# Side-chain swaps in a minibinder against 8-oxo-dGTP diphosphatase

The target is 8-oxo-dGTP diphosphatase from Bacillota: MKKIKVVCGVLVQDEKVLIAQRATGDSIGKFEFPGGKVEIGESNEEALIREFKEELDIDLISVIFLEKSVDHQAGKEIELYCFLCFADQKPEKCIVHSQLVWTTPEHIYDYDFFESDRGLVQKLMEVWPCMKKPMKSKF

The starting design is a helical minibinder of 63 residues: MTRDEKSLARFAREYRALIYFIKRSDGEGRRTNLRLFDELLRRFPKDSREMKRRRRERGGPLQ

In silico complex, binder last:
């Protein structure tokens, strides 16, 4: 069985997350978290850093593993590794996407976002209050 | 917020998220986040000490 590793990143800034609209391919017009295939010789984190530089022209400061999902299609196993991502730069120009949108997790599906990512979005929503708490709040 | 307050708020958010996922994961995901947590603490020693101080103030079962 052929195994394909894919990474994606949830870039978090100013209490919002970045979603991006696909500009080409079979799913043109769908919104997604940016990412791409892991190349031979790369770790998941290296691939994510490379993809964010290529697609958004930003340098990630840190990443946090959020979730792994596995999908099986026609003799292929697709492993998706998703990370929370942080950077000081703000991506403002579309390089490979037709649109960049900042939203909150509870409003992601106000956009035509991939339905297969609902589990990932639910995991993001689960952690979101923890990330929004003031510095004085209990850990 | 001031720049220093924004920096600590961002660090605290990452710190809390890492702790959350470390506590709720195992295997490769947990090992990855433990490594990332150690790296975060090493890169931001002042913020790391402040967060440790806040945990000690809230942390004991018999305070």
């Amino acid at each position: 069985m052929k195994k394909i590793k894919v990474v994606c990143g949830v870039l978090v800034q100013d209490e919002k997350v970045l979603i991006a609209q696909r500009a080409t391919g079979d799913s043109i017009g769908k919104f997604e978290f940016p990412g791409g295939k892991v190349e031979i010789g790369e770790s998941n984190e290296e691939a994510l850093i490379r993809e964010f530089k290529e697609e958004l022209d930003i340098d990630l400061i840190s990443v946090i593993f959020l979730e792994k999902s596995v999908d099986h299609q026609a003799g292929k196993e697709i492993e998706l590794y998703c990370f929370l991502c942080f950077a000081d730069q703000k991506p403002e120009k579309c390089i490979v996407h037709s649109q960049l949108v900042w939203t909150t997790p509870e409003h992601i599906y106000d956009y035509d976002f991939f339905e297969s990512d609902r589990g990932l979005v639910q995991k993001l929503m689960e952690v979101w209050p923890c990330m929004k708490k003031p510095m004085k709040s209990k850990f | 917020m001031t720049r220093d307050e924004k920096s600590l708020a961002r660090f605290a958010r990452e710190y809390r998220a890492l702790i959350y996922f470390i506590k709720r994961s195992d295997g490769e995901g947990r090992r990855t986040n433990l490594r990332l947590f150690d790296e975060l603490l090493r890169r931001f020693p002042k913020d790391s000490r402040e967060m440790k101080r806040r945990r000690r103030e809230r942390g004991g079962p018999l305070q």

The target site spans strands bearing Ile61 to Leu66 and Tyr81 to Phe86, a helix bearing Val127, Cys130 and Met131, and a tail that includes Met135. Much of it is hydrophobic, though it also holds the acidic Glu45 and Asp88.

All structures and outcomes here are computed, and none has been checked by experiment. Each mutant is built on and compared with the baseline, the best design so far. The first baseline is the starting design, which cannot be placed reliably on the target.

## p.Arg10Tyr/p.Thr32Lys

This mutant underperforms in silico. The swaps put a ring in helix 1 and a positive charge in helix 2, but neither design docks convincingly, so contacts cannot explain the result.

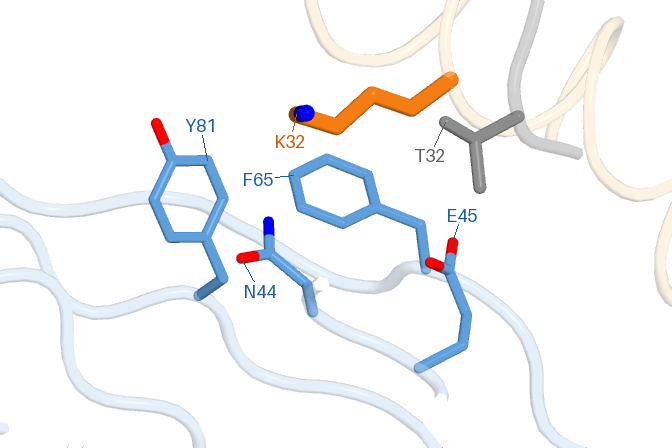
The p.Thr32Lys swap near target Glu45, Phe65 and Tyr81, with the old side chain gray, the new one orange and target residues blue. Here and below, any dashes link polar atoms that lie close in one sampled model; the text counts only contacts that most of the models share.

## p.Phe21Leu

The mutant is predicted to bind far more tightly and becomes the baseline. The binder now takes a definite position, with Leu21 of helix 1 against target Leu66 and Val127. Leucine probably fits a hydrophobic space too cramped for an aromatic ring.

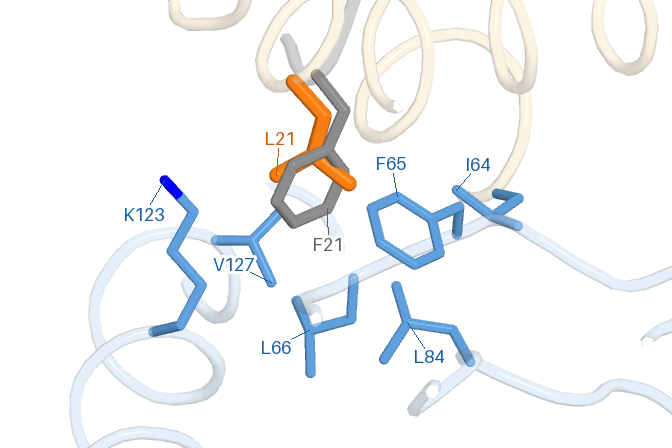
The p.Phe21Leu swap among target Ile64, Leu66, Leu84 and Val127.

## p.Leu40Asn/p.Arg43Asn

These helix 2 swaps are predicted to be severely damaging. Residue 40 only grazes target Ser62 in either form, whereas Asn43 loses the hydrogen bond that Arg43 donates to the backbone of target Ile61. Asparagine is probably too short to reach, and two asparagines may also weaken the helix.

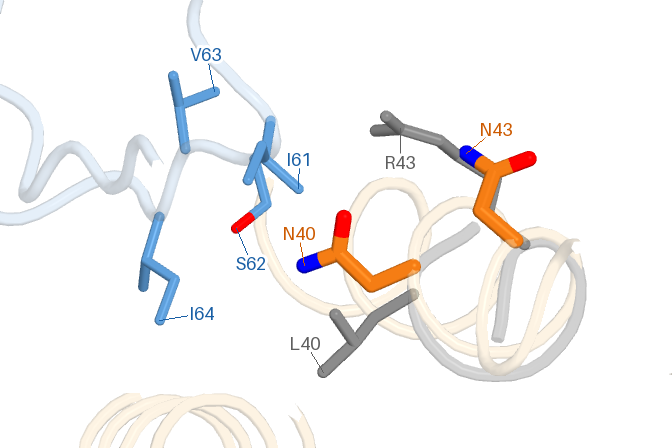
The p.Leu40Asn/p.Arg43Asn pair beside target Ile61 to Ile64.

## p.Thr32Trp

The predicted effect is negative. In helix 2, Thr32 rests on target Phe65, while Trp32 meets target Glu45 and hydrogen-bonds to the backbone of target Val63. Binder Glu28 gains target Tyr81, but binder Arg35 loses its salt bridge to Glu45 and binder Leu36 leaves Val63. The bulky ring seems to displace useful neighbours.

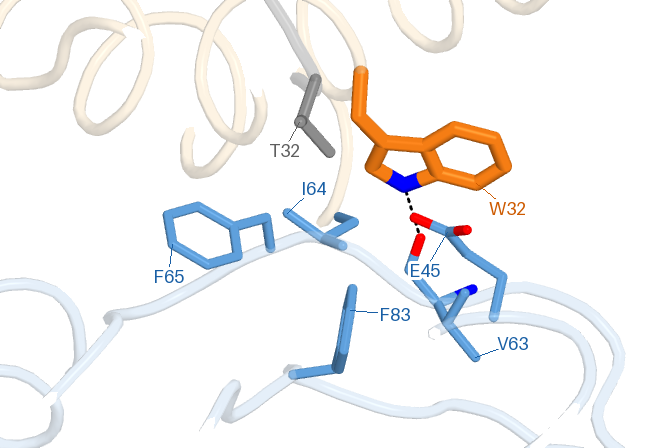
The p.Thr32Trp swap with target Glu45, Val63 and Phe65.

## p.Leu36Arg/p.Arg54Pro

This mutant is a poorer predicted binder. Residue 36 in helix 2 trades packing on target Val63 and Ile64 for a salt bridge to target Glu45, which binder Arg35 loses. In helix 3, Pro54 gives up arginine's contact with target Met135 and may distort the backbone. Either swap could be responsible.

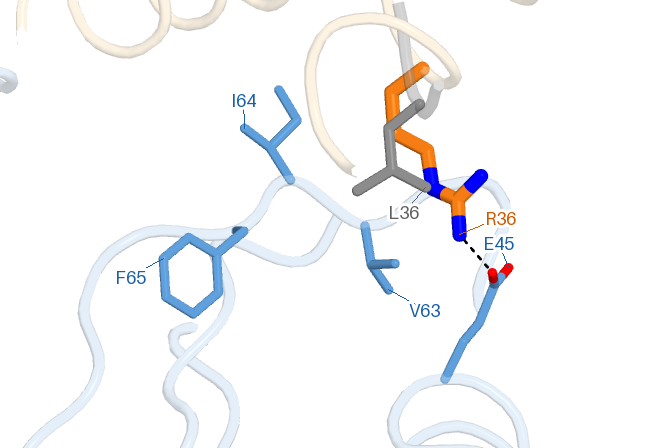
The p.Leu36Arg swap near target Glu45, Val63 and Ile64.

## p.Ala17Val/p.Leu36Glu

The pair is predicted to bind more weakly. In helix 1, Val17 presses on target Ile64, Cys130 and Met131, which alanine only brushes. Glu36, however, loses Ile64 and sits close to target Glu45, so repulsion between like charges may outweigh the added packing.

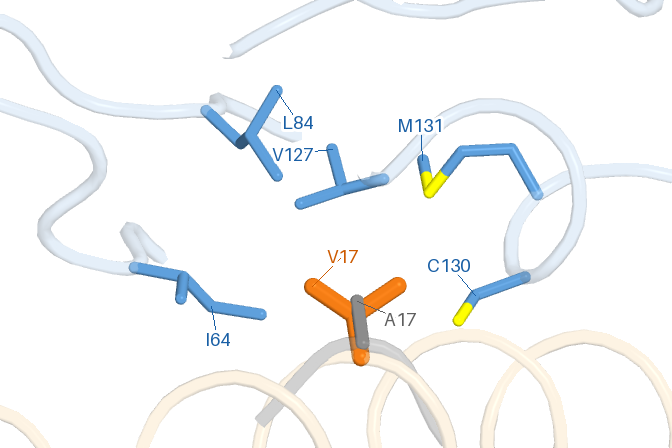
The p.Ala17Val swap facing target Ile64, Cys130 and Met131.

## p.Arg16Leu/p.Leu21Tyr

This mutant underperforms badly in silico, and its placement becomes uncertain. In the baseline, Arg16 of helix 1 lies along target Cys130 and Lys133 and hydrogen-bonds to their backbone, which a leucine side chain cannot do. Tyr21 also brings back a ring where leucine meets target Leu66 and Val127. Both changes plausibly hurt.

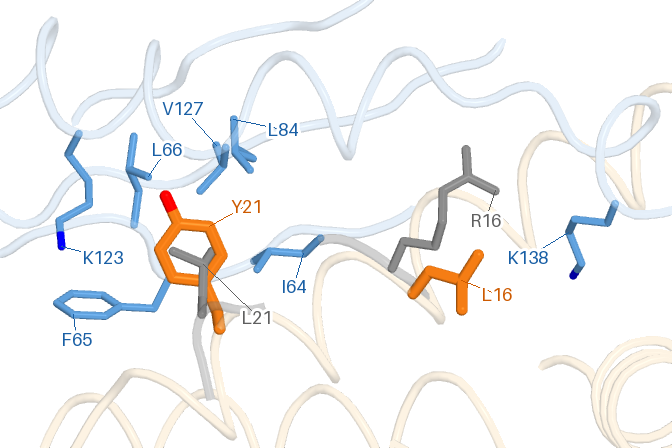
The p.Arg16Leu/p.Leu21Tyr pair with target Leu66, Val127 and Lys138.

## p.Ala17Thr/p.Leu40Phe

These swaps are predicted to be tolerated, with no clear gain, and are not kept. Thr17 packs against target Ile64 and Met131, and binder Leu8 picks up target Met135, while Phe40 finds no lasting partner. The extra contacts bring no evident net benefit.

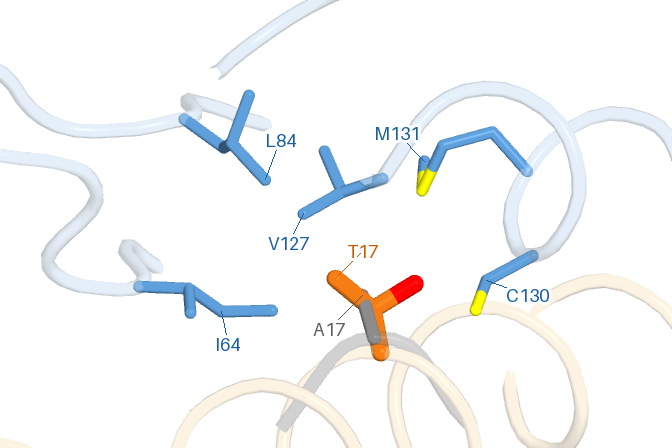
The p.Ala17Thr swap near target Ile64, Leu84 and Met131.

## p.Ala12Ile

The predicted effect is neutral, so the baseline stands. Ala12 in helix 1 touches target Met135, whereas isoleucine only skims target Pro134, and binder Tyr20 loses target Cys130. These contacts may contribute little.

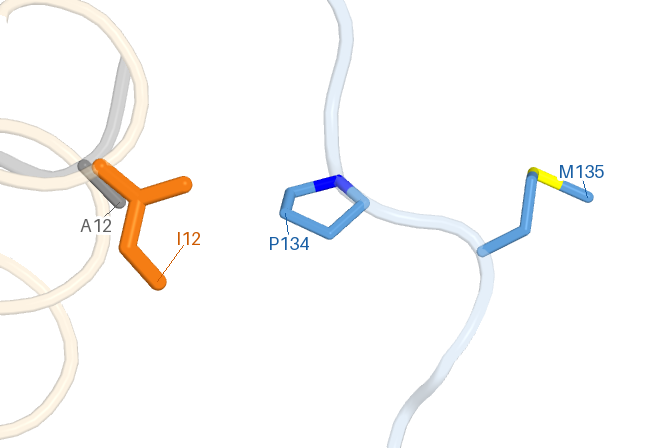
The p.Ala12Ile swap beside target Pro134 and Met135.

## p.Leu21Ile/p.Arg54Asp

Together these swaps are predicted to be damaging. Ile21 keeps target Val127 but loses target Leu66, perhaps because it branches closer to the backbone. Asp54 no longer reaches target Met135, and binder Thr32 slips off target Phe65. The cost cannot be assigned to one swap.

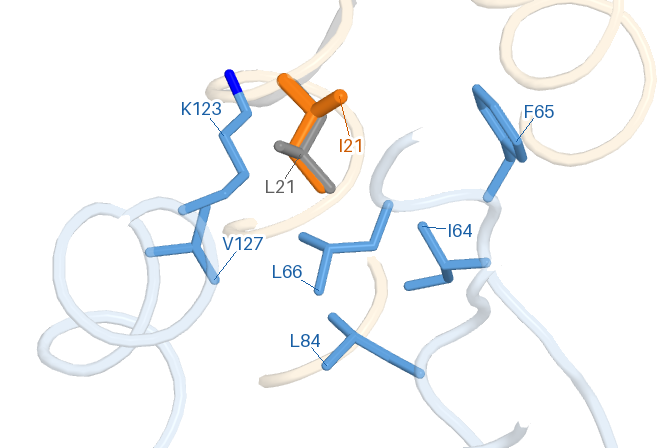
The p.Leu21Ile swap with target Phe65, Leu66 and Val127.

## p.Glu14Gln/p.Arg58Thr

This mutant outperforms the baseline in silico, and both swaps carry forward. Gln14 in helix 1 retains the hydrogen bond to target Ser62 and the packing on target Phe86, and adds target Ile64. In a loop, Thr58 drops arginine's faint contact with target Lys136. A neutral amide may suit the hydrophobic strands better than an acid, though removing a positive charge near lysine could also help.

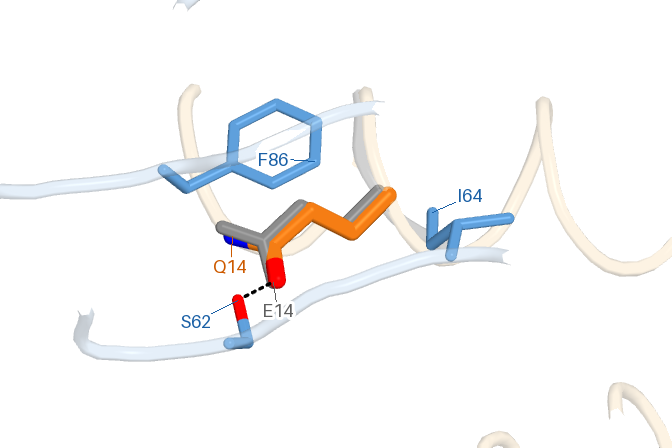
The p.Glu14Gln swap against target Ser62, Ile64 and Phe86.

## p.Asn33Arg

Arginine here makes a poorer predicted binder. Asn33 in helix 2 lies against target Phe65 and hydrogen-bonds to its backbone. Arg33 does both and adds a bond to the backbone of target Leu66, so the contacts do not explain the decline.

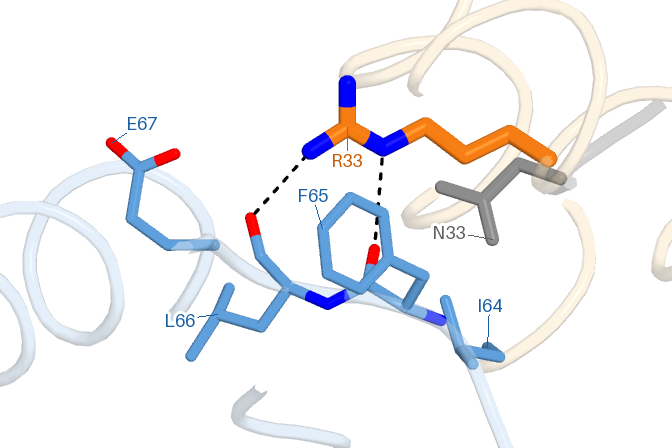
The p.Asn33Arg swap along target Ile64 to Glu67.

## p.Asn33Phe

The predicted effect is strongly negative. The hydrogen bond to target Phe65 disappears and the binder docks differently, with Phe33 on target Leu84, Val127 and Cys130. Taken with the arginine result, this suggests that a compact polar side chain best suits the target's strand backbone.

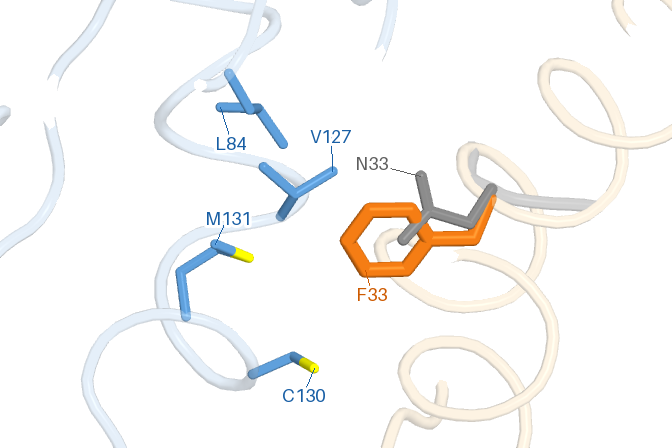
The p.Asn33Phe swap near target Leu84, Val127 and Cys130, with the old binder overlaid on the new pose.

## p.Arg13Leu

Predicted binding is essentially unchanged, and Arg13 stays. Either side chain reaches from helix 1 to target Met131, suggesting that this contact depends on arginine's hydrocarbon stem more than its charge.

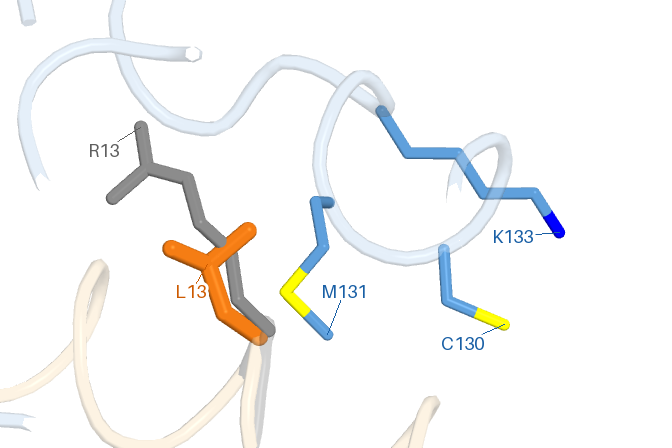
The p.Arg13Leu swap beside target Cys130, Met131 and Lys133.

## p.Arg55Met

This swap is predicted to be advantageous and joins the baseline. Neither side chain at this helix 3 position contacts the target consistently, but binder Arg10 gains packing on target Phe86. The benefit is presumably indirect.

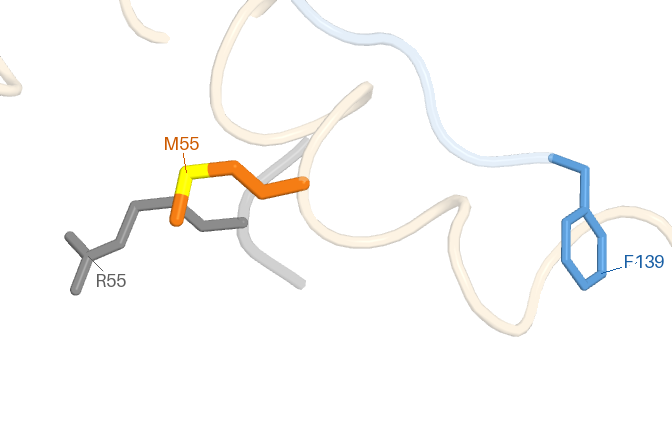
The p.Arg55Met swap with target Phe139.

## p.Arg54Leu

The mutant is predicted to bind more weakly. Residue 54 loses target Met135, as does binder Leu8, and binder Arg43 loses its bond to target Ile61. Arg54 may help hold the wider interface together, consistent with the poorer mutants containing Pro54 or Asp54.

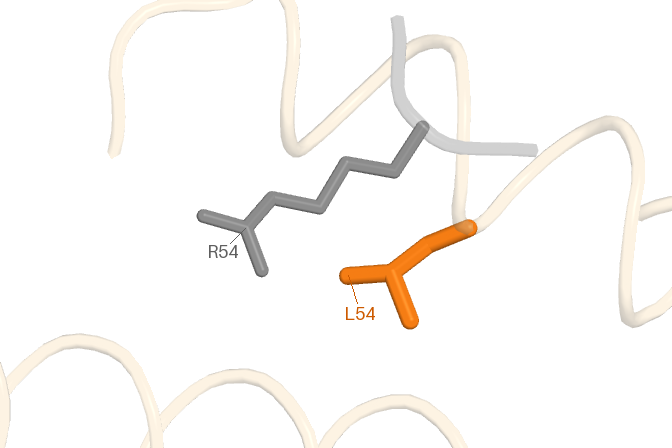
The p.Arg54Leu swap, with the old binder overlaid on the new pose and no target residue near enough to draw.

## p.Leu8Lys/p.Arg10Lys

This helix 1 pair underperforms in silico. Lys8 abandons target Met135, while Lys10 keeps the salt bridge to target Asp88 but loses target Phe86. Lost packing is a likely cause, since lysine mimics neither leucine's nonpolar tip nor arginine's flat head.

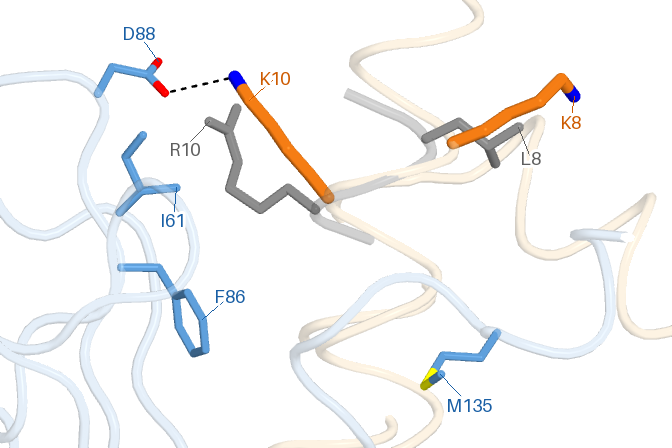
The p.Leu8Lys/p.Arg10Lys pair with target Phe86, Asp88 and Met135.

## p.Glu28Met

The mutant roughly matches the baseline in silico and is not adopted. Glu28 in helix 2 has only glancing contact with target Lys68 and Tyr81, whereas methionine settles on the rings of target Phe65 and Tyr81. Binder Arg16 loses packing on target Lys133, possibly offsetting that gain.

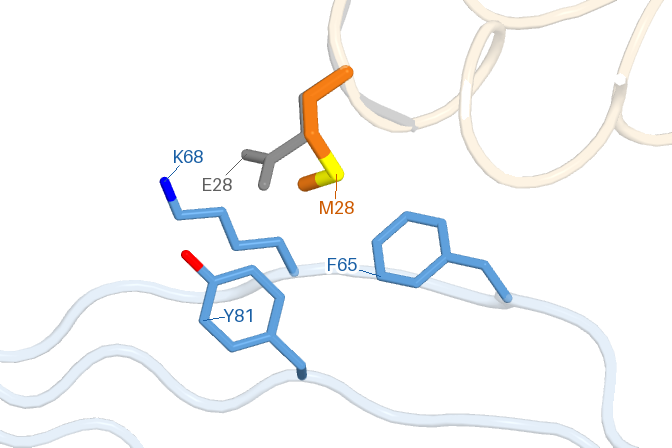
The p.Glu28Met swap near target Phe65, Lys68 and Tyr81.

## What this target wants from a binder

The best design, p.Glu14Gln/p.Phe21Leu/p.Arg55Met/p.Arg58Thr, is a far better predicted binder than the start: MTRDEKSLARFARQYRALIYLIKRSDGEGRRTNLRLFDELLRRFPKDSREMKRRMRETGGPLQ

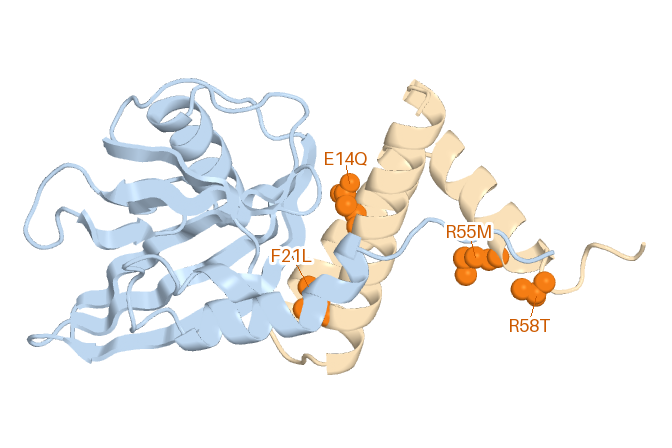
The final complex, with the target pale blue, the binder pale orange and side chains that differ from the start as orange spheres.

The predictions favor moderately sized hydrophobic side chains at the centre of the interface. Binder Leu21, on target Leu66 and Val127, has the strongest support. Binder Leu18 and Leu36 cover target Ile64, Thr32 rests on target Phe65, and Tyr20 lies along the target helix.

Around this core they favor polar groups of suitable reach: Asn33 to the backbone of target Phe65, Arg43 to that of target Ile61, Arg16 to that of target Cys130 and Lys133, and Gln14 to target Ser62. Binder Arg10 and Arg35 pair with target Asp88 and Glu45 respectively, while binder Leu8 and Arg54 hold target Met135. Methionine is preferred to arginine at binder position 55, and positions 12, 13 and 28 accept the hydrophobic replacements tried.

The predictions argue against aromatic rings at binder position 21, bulky residues at 32 or 33, and replacing Arg54. Paired swaps suggest, less certainly, avoiding charge at 8 or 36 and shorter side chains at 16 or 43. A new contact alone is no assurance of tighter predicted binding, especially when it displaces an existing one.